# A nanobody against an Acidobacteriota anti-sigma factor antagonist

The surface this nanobody covered on its target, an anti-sigma factor antagonist from Acidobacteriota, was mostly helical. Hydrophobic side chains lay among serines, a threonine and arginines, with short stretches of loop alongside.

Target: MSPRREKRNTVALEITLREQGDVTILDLNGRATIGLGNDLLNAKLRQVVDSGAKKLLINLAGMTQIDSSGISSVVRTFVTMERSNGSLKLLSPLGRVKEVLAVTRLLAAIPTFEDEAKALASFR

Starting nanobody (VHH): QVQLVESGGGLVQAGGSLRLSCAASGSLSDYISVGWYRQAPGKQRELVAAIIGEELTHYADSVKGRFTLSRDNAKNTVYLQMNSLKPEDTAVYYCNVANYQDYWGQGTQVTVSS

In silico complex, binder last:
Amino acid sequence: MSPRREKRNTVALEITLREQGDVTILDLNGRATIGLGNDLLNAKLRQVVDSGAKKLLINLAGMTQIDSSGISSVVRTFVTMERSNGSLKLLSPLGRVKEVLAVTRLLAAIPTFEDEAKALASFR
Amino acid sequence: QVQLVESGGGLVQAGGSLRLSCAASGSLSDYISVGWYRQAPGKQRELVAAIIGEELTHYADSVKGRFTLSRDNAKNTVYLQMNSLKPEDTAVYYCNVANYQDYWGQGTQVTVSS
């Protein structure tokens, strides 16, 4: 009936939570853009902070797009965690996501890694 | 699209202070980051300071403690207060705002004499 229904399903943001020791890992797949994607990202980040997580790794390898609202959610979470003696770090931004994070200088301000093992080691 | 107009540059002796201003033709809140870059003769343009996502201010190591970045959203203006200036701060200073694309002012010259 409608190919648009299939396109919307394939670009939705999916968030998977993993734990490795005391590090919380969020695997983001898809798009964090205005609407459902940004609402899901913001809600999950708030949930992780409210749960008392002190070490948060956001895996961006599967993210294809992020807009200013999504970036603001990440920044707010980073600042909140730093103030509570926690850490937020980024893993594997690629493509257009890497470009916007570089242009806006977020990659200079938030510790960012290309390798998960190195990212996890950095929290020790 | 957005126009950025820098002012406040000039000649100053080492140890002195300058305040740079950048007036934007549109709302600064439309951008993910706002800040300042500089380019010294024979060198690559480098980040000086940026406000990212409105809550995160990042400074280059070479200016931490001496420079202060601030913004006034009502005036759509970003400021760089530069204290304890050194000859190595001599450069053209560029206002920048960014989202998926960069937008640049034309630059203002800062010259610090010894």

All structures and outcomes here were computed, and none rests on a binding measurement. Residues are numbered sequentially along each chain, not by an antibody scheme. A script chose the edits, all in the nanobody, and each step was made on and compared with the best design so far, the incumbent.

## 1. Y100K

In CDR3, Y100 lay against the target's I66 and V100 and hydrogen-bonded to the backbone of I66. With lysine there, predicted affinity was lower, and the starting design remained the incumbent. The variant could not be placed reliably, but a flexible, charged chain was probably a poor substitute for a ring on this hydrophobic patch.

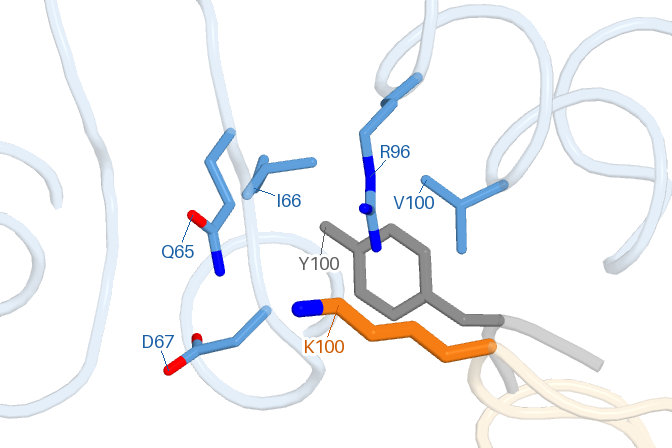
Y100K laid onto the earlier pose near target I66, D67 and V100, with the old side chain gray, the new one orange and target residues blue. Here and below, any dashes link polar atoms that lie close in one sampled model; the text goes by what most predictions agree on, which may be fewer bonds.

## 2. S33I + N99M

S33 in CDR1 rested on the target's T104, while N99 in CDR3 only grazed target V100, V103 and T104. The pair was predicted to be very damaging and was dropped. No dependable pose emerged. Branched isoleucine may have crowded T104, though methionine could have shared the blame.

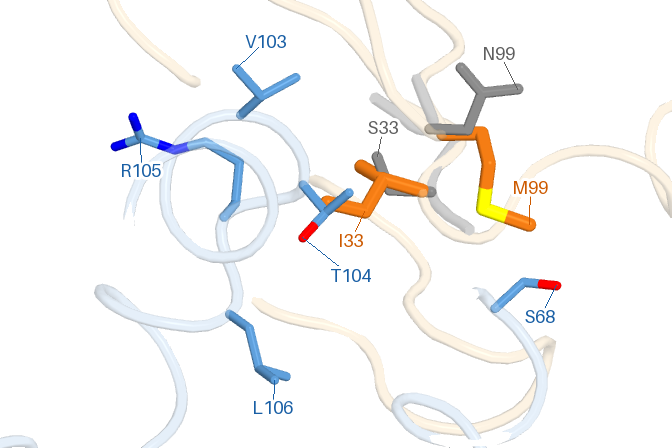
S33I + N99M laid onto the earlier pose near target S68, V103, T104 and R105.

## 3. L56I

L56 in CDR2 sat in a hydrophobic patch formed by the target's V75, F78 and A109. Even this conservative edit was predicted to be harmful, so leucine stayed. The pose was uncertain, but since isoleucine has the same size and branches closer to the backbone, shape probably mattered as well as hydrophobicity.

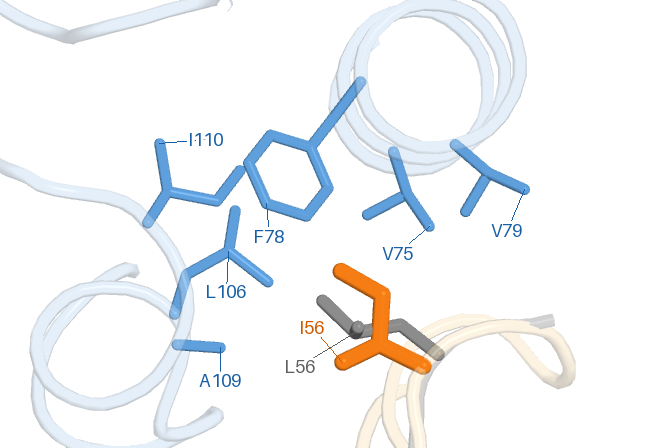
L56I with target V75, F78, V79 and A109.

## 4. I32L + L56I

I32 in CDR1 touched the target's S68, I71 and T104, and L56 occupied the patch around target F78. Predicted affinity fell steeply, and neither edit was kept. There was no trustworthy pose to inspect. The loss exceeded that of L56I alone, suggesting that moving the branch at position 32 carried its own cost.

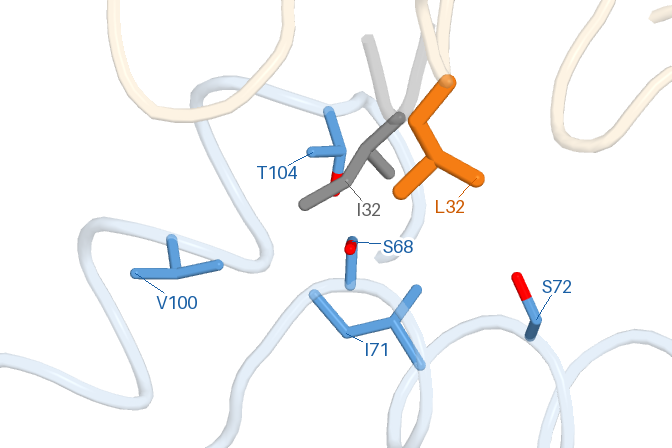
I32L with target S68, I71 and T104.

## 5. I32L + H58L

The same edit to the residue facing target I71 was paired with one at H58 in CDR2, which leaned on target A109. This combination was predicted to be damaging and was discarded. Its placement was unresolved. The result fitted a preference for isoleucine at 32, although H58L was never tested separately.

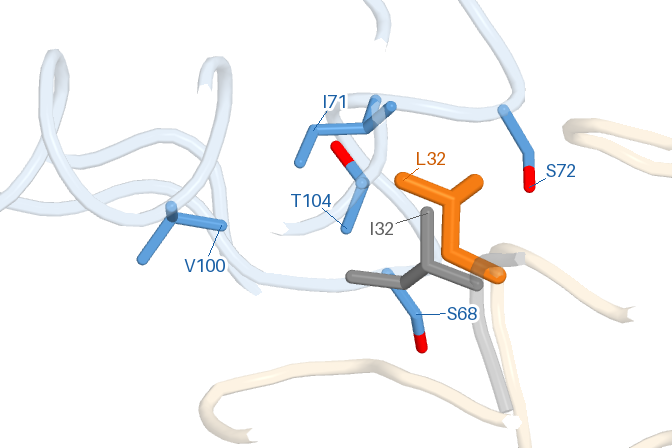
I32L beside target S68, I71, S72 and T104.

## 6. S33N

Serine 33, against the target's T104, became asparagine. Predicted affinity was much lower, and serine was retained. No reliable structure showed why, but as a lone edit it was informative: even a modestly larger polar side chain fared badly, hinting at a tight fit.

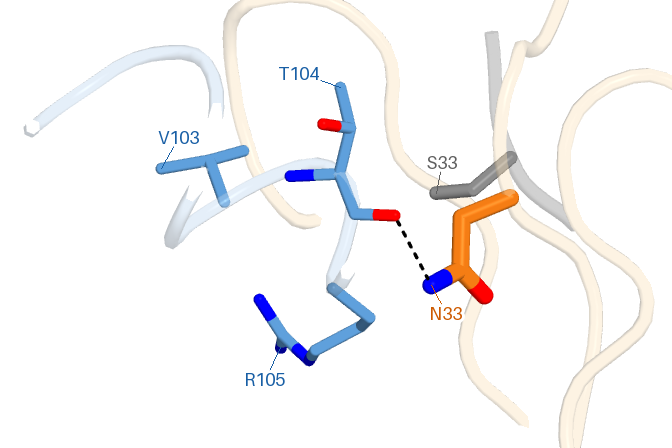
S33N with target V103, T104 and R105.

## 7. I32H + L56G

Both original residues supplied hydrophobic contacts, I32 around target I71 and L56 around target V75 and F78. Replacing them was predicted to be severely harmful, and the incumbent stood. The complex was poorly defined. Presumably a polar ring suited the first site badly, glycine left the second empty, or both.

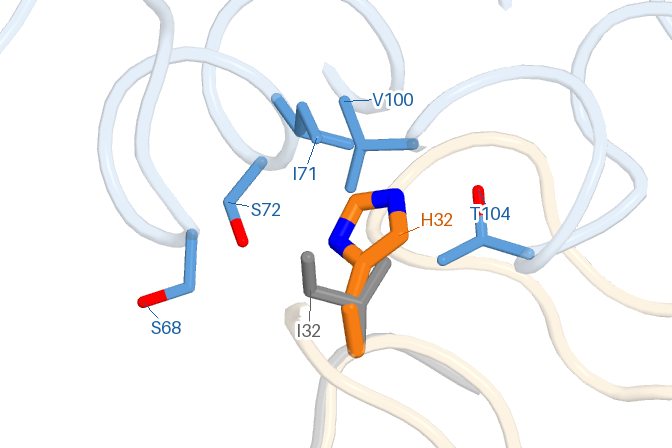
I32H laid onto the earlier pose near target S68, I71 and T104.

## 8. S33Y + I52L

S33 met the target's T104, and I52 in CDR2 lay against the adjoining R105 and L106. The variant was rejected, with far lower predicted affinity. It had no convincing pose. Given the asparagine result, tyrosine was plausibly too large, which left the effect of I52L unknown.

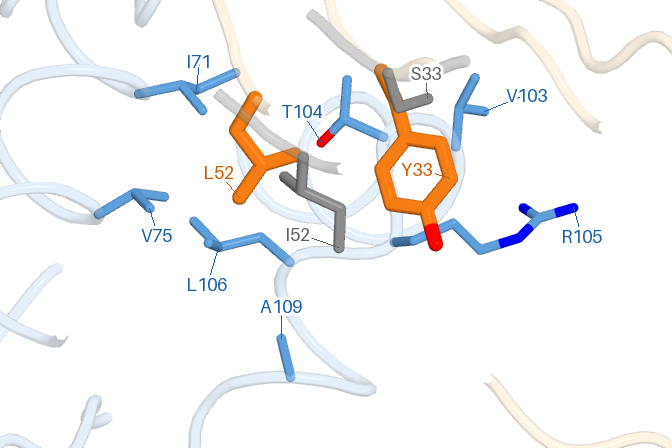
S33Y + I52L with target T104, R105 and L106.

## 9. L56H + N99F

L56 contacted the target's V75, F78 and A109, whereas N99 hardly reached the target. Together these edits were predicted to be highly damaging and went no further. The binding mode was uncertain. Histidine may have matched the nonpolar patch poorly, but a cost from phenylalanine could not be excluded.

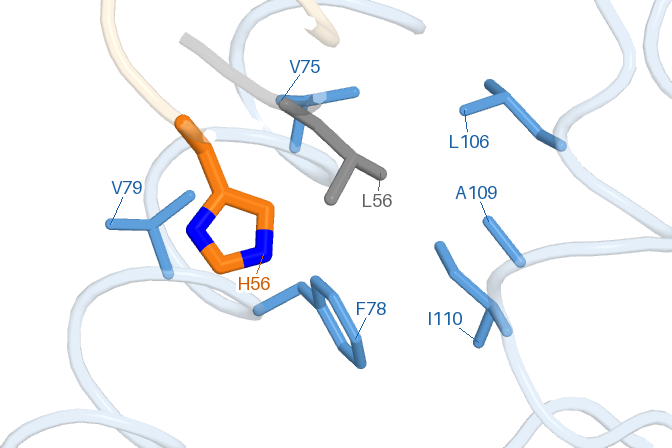
L56H with target V75, F78, V79 and A109.

## 10. I32M + L56K

This step again changed I32, by target I71 and T104, and L56, by target F78. Predicted affinity dropped sharply, leaving the incumbent in place. The model did not settle on a pose. Burying lysine's charge would likely be costly, and methionine lacks isoleucine's compact branching.

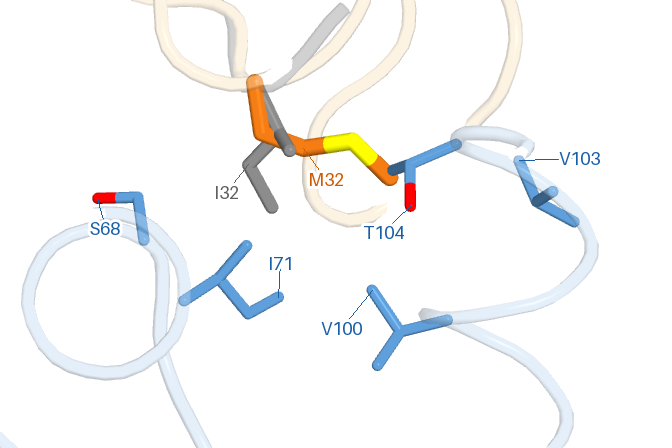
I32M laid onto the earlier pose near target S68, I71 and T104.

## 11. H58M + Q101I

H58 touched the target's A109, and Q101 in CDR3 just brushed target V103. The pair was predicted to be tolerated, with essentially no change, and was not adopted. M58 reached target A108 as well as A109, while I101 remained peripheral. Meanwhile the nanobody's L47 lost contact with target R105, and its L56 with A109, so gains and losses may have cancelled.

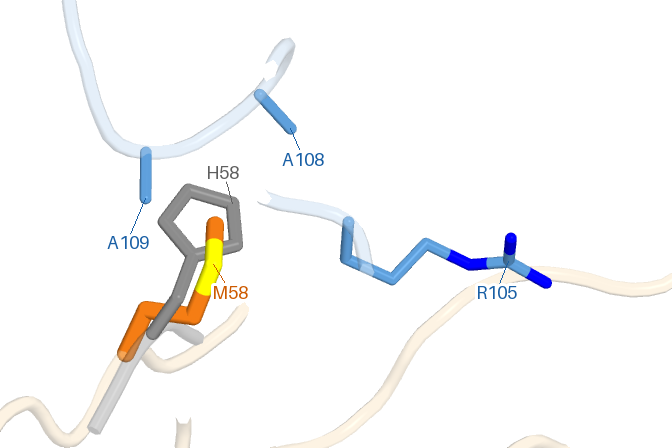
H58M with target R105, A108 and A109.

## 12. S33F + E55K

S33 sat on target T104, and E55 in CDR2 lay against target R76. The edits were predicted to be very harmful and were set aside. Without a credible pose, two explanations remained open: phenylalanine could have overfilled position 33, and lysine could have been repelled by the arginine.

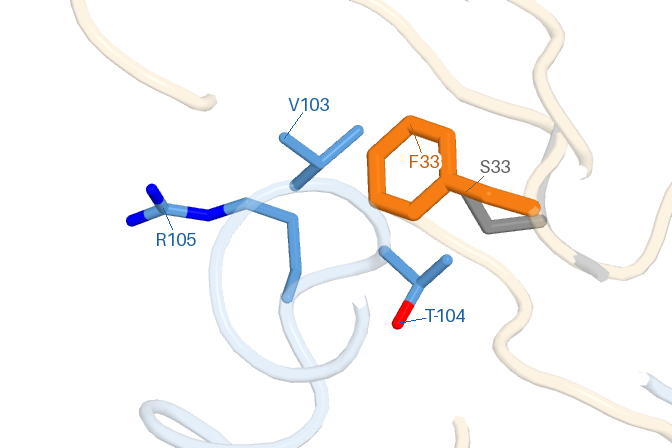
S33F laid onto the earlier pose near target V103, T104 and R105.

## 13. S33K + L56K

Lysines replaced both the serine at target T104 and the leucine among target V75, F78 and A109. Predicted affinity was again far lower, and the starting design held. The variant's position was indeterminate, but long cationic chains seemed ill suited to either a cramped site or a greasy one.

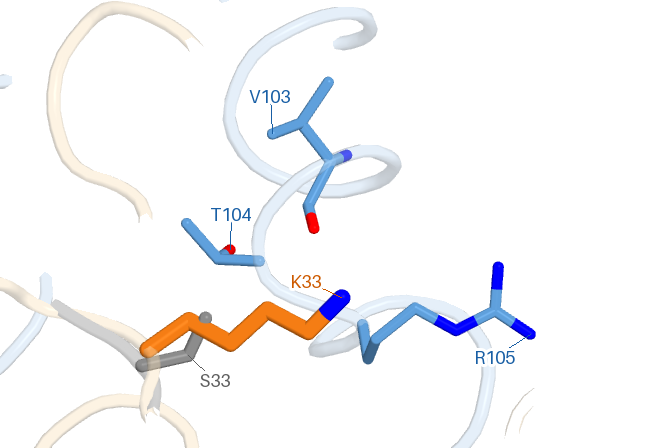
S33K laid onto the earlier pose near target V103, T104 and R105.

## 14. I52W

Isoleucine 52, which touched the target's R105 and L106, became tryptophan. This was predicted to be advantageous, and the variant became the incumbent. W52 kept those contacts, reached target A109 and hydrogen-bonded to the backbone of target T104. The indole probably helped by combining a broad packing surface with an NH donor.

Elsewhere, target R105 lost its contact with the nanobody's L47 but gained a hydrogen bond from framework Y37 and a salt bridge with D102 in CDR3. The nanobody's L56 also reached target V79.

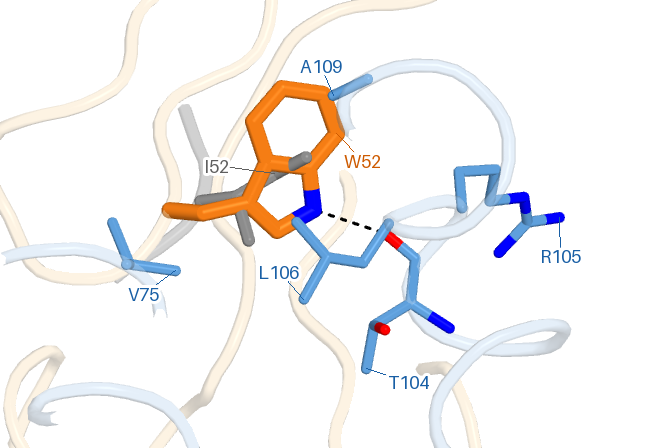
I52W with target T104, R105, L106 and A109.

## 15. S33L

In the new incumbent, S33 both touched target T104 and hydrogen-bonded to its backbone. Leucine gave lower predicted affinity and was not kept. L33 contacted target T104 and R105, and the nanobody's N96 gained a hydrogen bond to R105, but the bond from position 33 to T104 was gone. Extra packing apparently could not replace a small, well-placed hydroxyl.

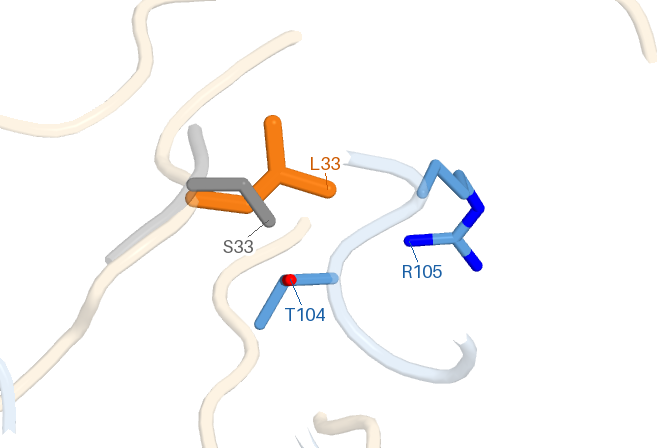
S33L with target T104 and R105.

## 16. G53D + N99L

G53 in CDR2 made only glancing contact with the target's S72 and V75, as N99 did with target V100, V103 and T104. The pair was predicted to be helpful and was carried forward. D53 hydrogen-bonded to S72 and lay against S72 and V75, while L99 rested on target S68.

The nanobody's Y100 gained contact with target D67, giving up target R96 and its bond to the I66 backbone, and the bond between Y37 and target R105 disappeared. Engaging two underused positions probably outweighed these losses, though neither edit could be credited alone.

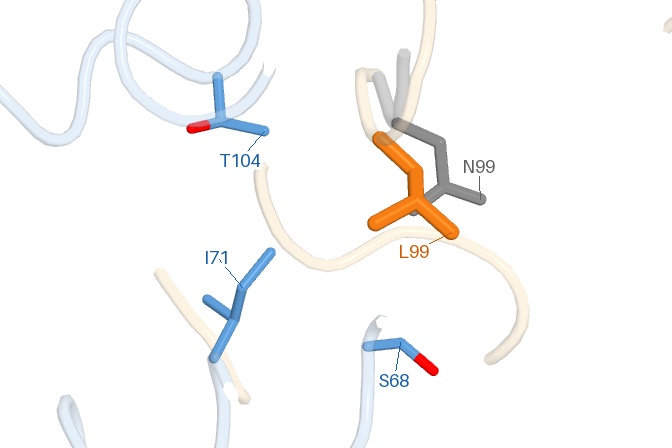
N99L with target S68, I71 and T104.

## 17. E55I + D102E

By now E55 scarcely touched the target's R76 and V79, while D102 contacted target V103 and formed a salt bridge with R105. Predicted affinity was higher, and both edits entered the incumbent. I55 settled against V79, E102 preserved the aspartate's contacts, and the nanobody's D53 lost its contact with target V75. Added hydrophobic packing or a more comfortable reach to R105 could each have explained the gain.

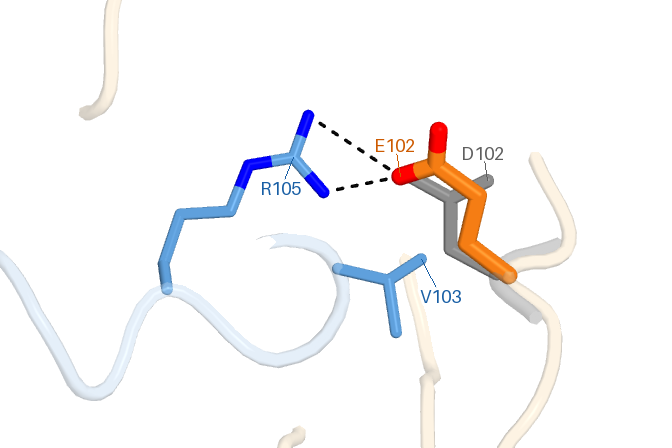
D102E with target V103 and R105.

## 18. S33G + Y100N

S33 was still hydrogen-bonded to the backbone of target T104. Y100 lay on target D67 and V100 and now bonded to the backbone of target S68. Shrinking both was predicted to be strongly damaging, so the incumbent stayed. No secure pose was obtained, but losing the serine hydroxyl, the aromatic ring or both was the likely cause.

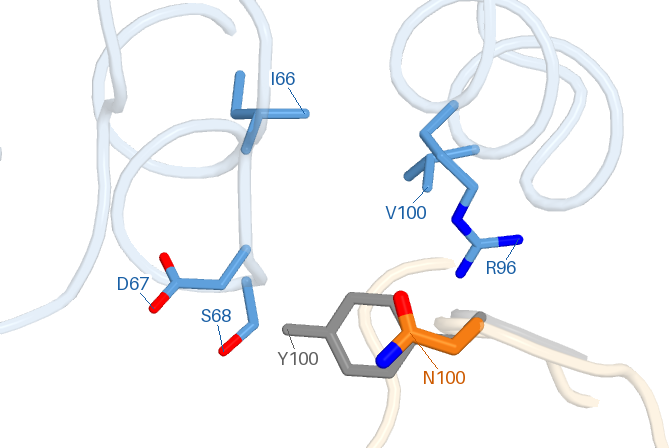
Y100N with target D67, S68 and V100.

## The best design and what the target wanted

The best design came from step 17 and carried I52W + G53D + E55I + N99L + D102E. Its predicted affinity was far higher than that of the start, and its interface was modelled with confidence.

Final nanobody: QVQLVESGGGLVQAGGSLRLSCAASGSLSDYISVGWYRQAPGKQRELVAAIWDEILTHYADSVKGRFTLSRDNAKNTVYLQMNSLKPEDTAVYYCNVALYQEYWGQGTQVTVSS

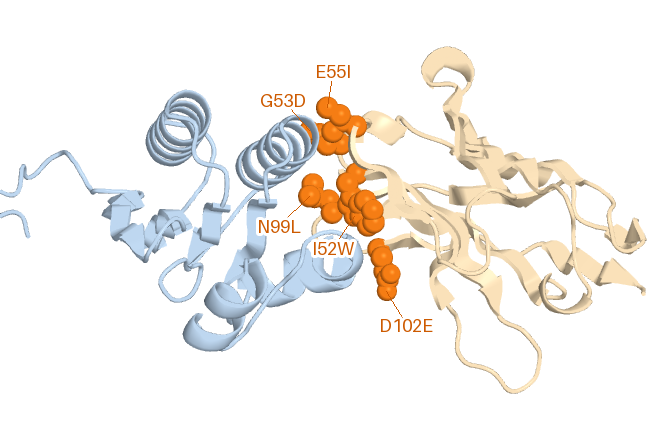
The whole final complex, with the target pale blue, the nanobody pale orange and the side chains that differ from the start as orange spheres.

The predictions favored close packing and hydrogen bonding around the target's T104. On the nanobody, that meant a small hydroxyl at 33 and tryptophan at 52, both bonded to the T104 backbone, with the indole also covering target R105, L106 and A109. I32 and A98 packed alongside, while Y37 and an acidic residue at 102 met R105.

The target's V75, F78 and V79 suited aliphatic side chains, with leucine at 56 and isoleucine at 55. Aspartate at 53 bonded to target S72 and, in the final model, formed a salt bridge with target R76. In CDR3, leucine at 99 covered target S68, and tyrosine at 100 spanned target D67 and V100. The support for the new residues at 53, 55, 99 and 102 came only from paired edits.

The predictions argued against enlarging S33, giving up the ring of Y100, or replacing L56, even with its isomer. Every variant that altered I32 also fared worse, though always with a second edit. Charged side chains were best kept away from the hydrophobic patches and placed where an opposite charge could meet them.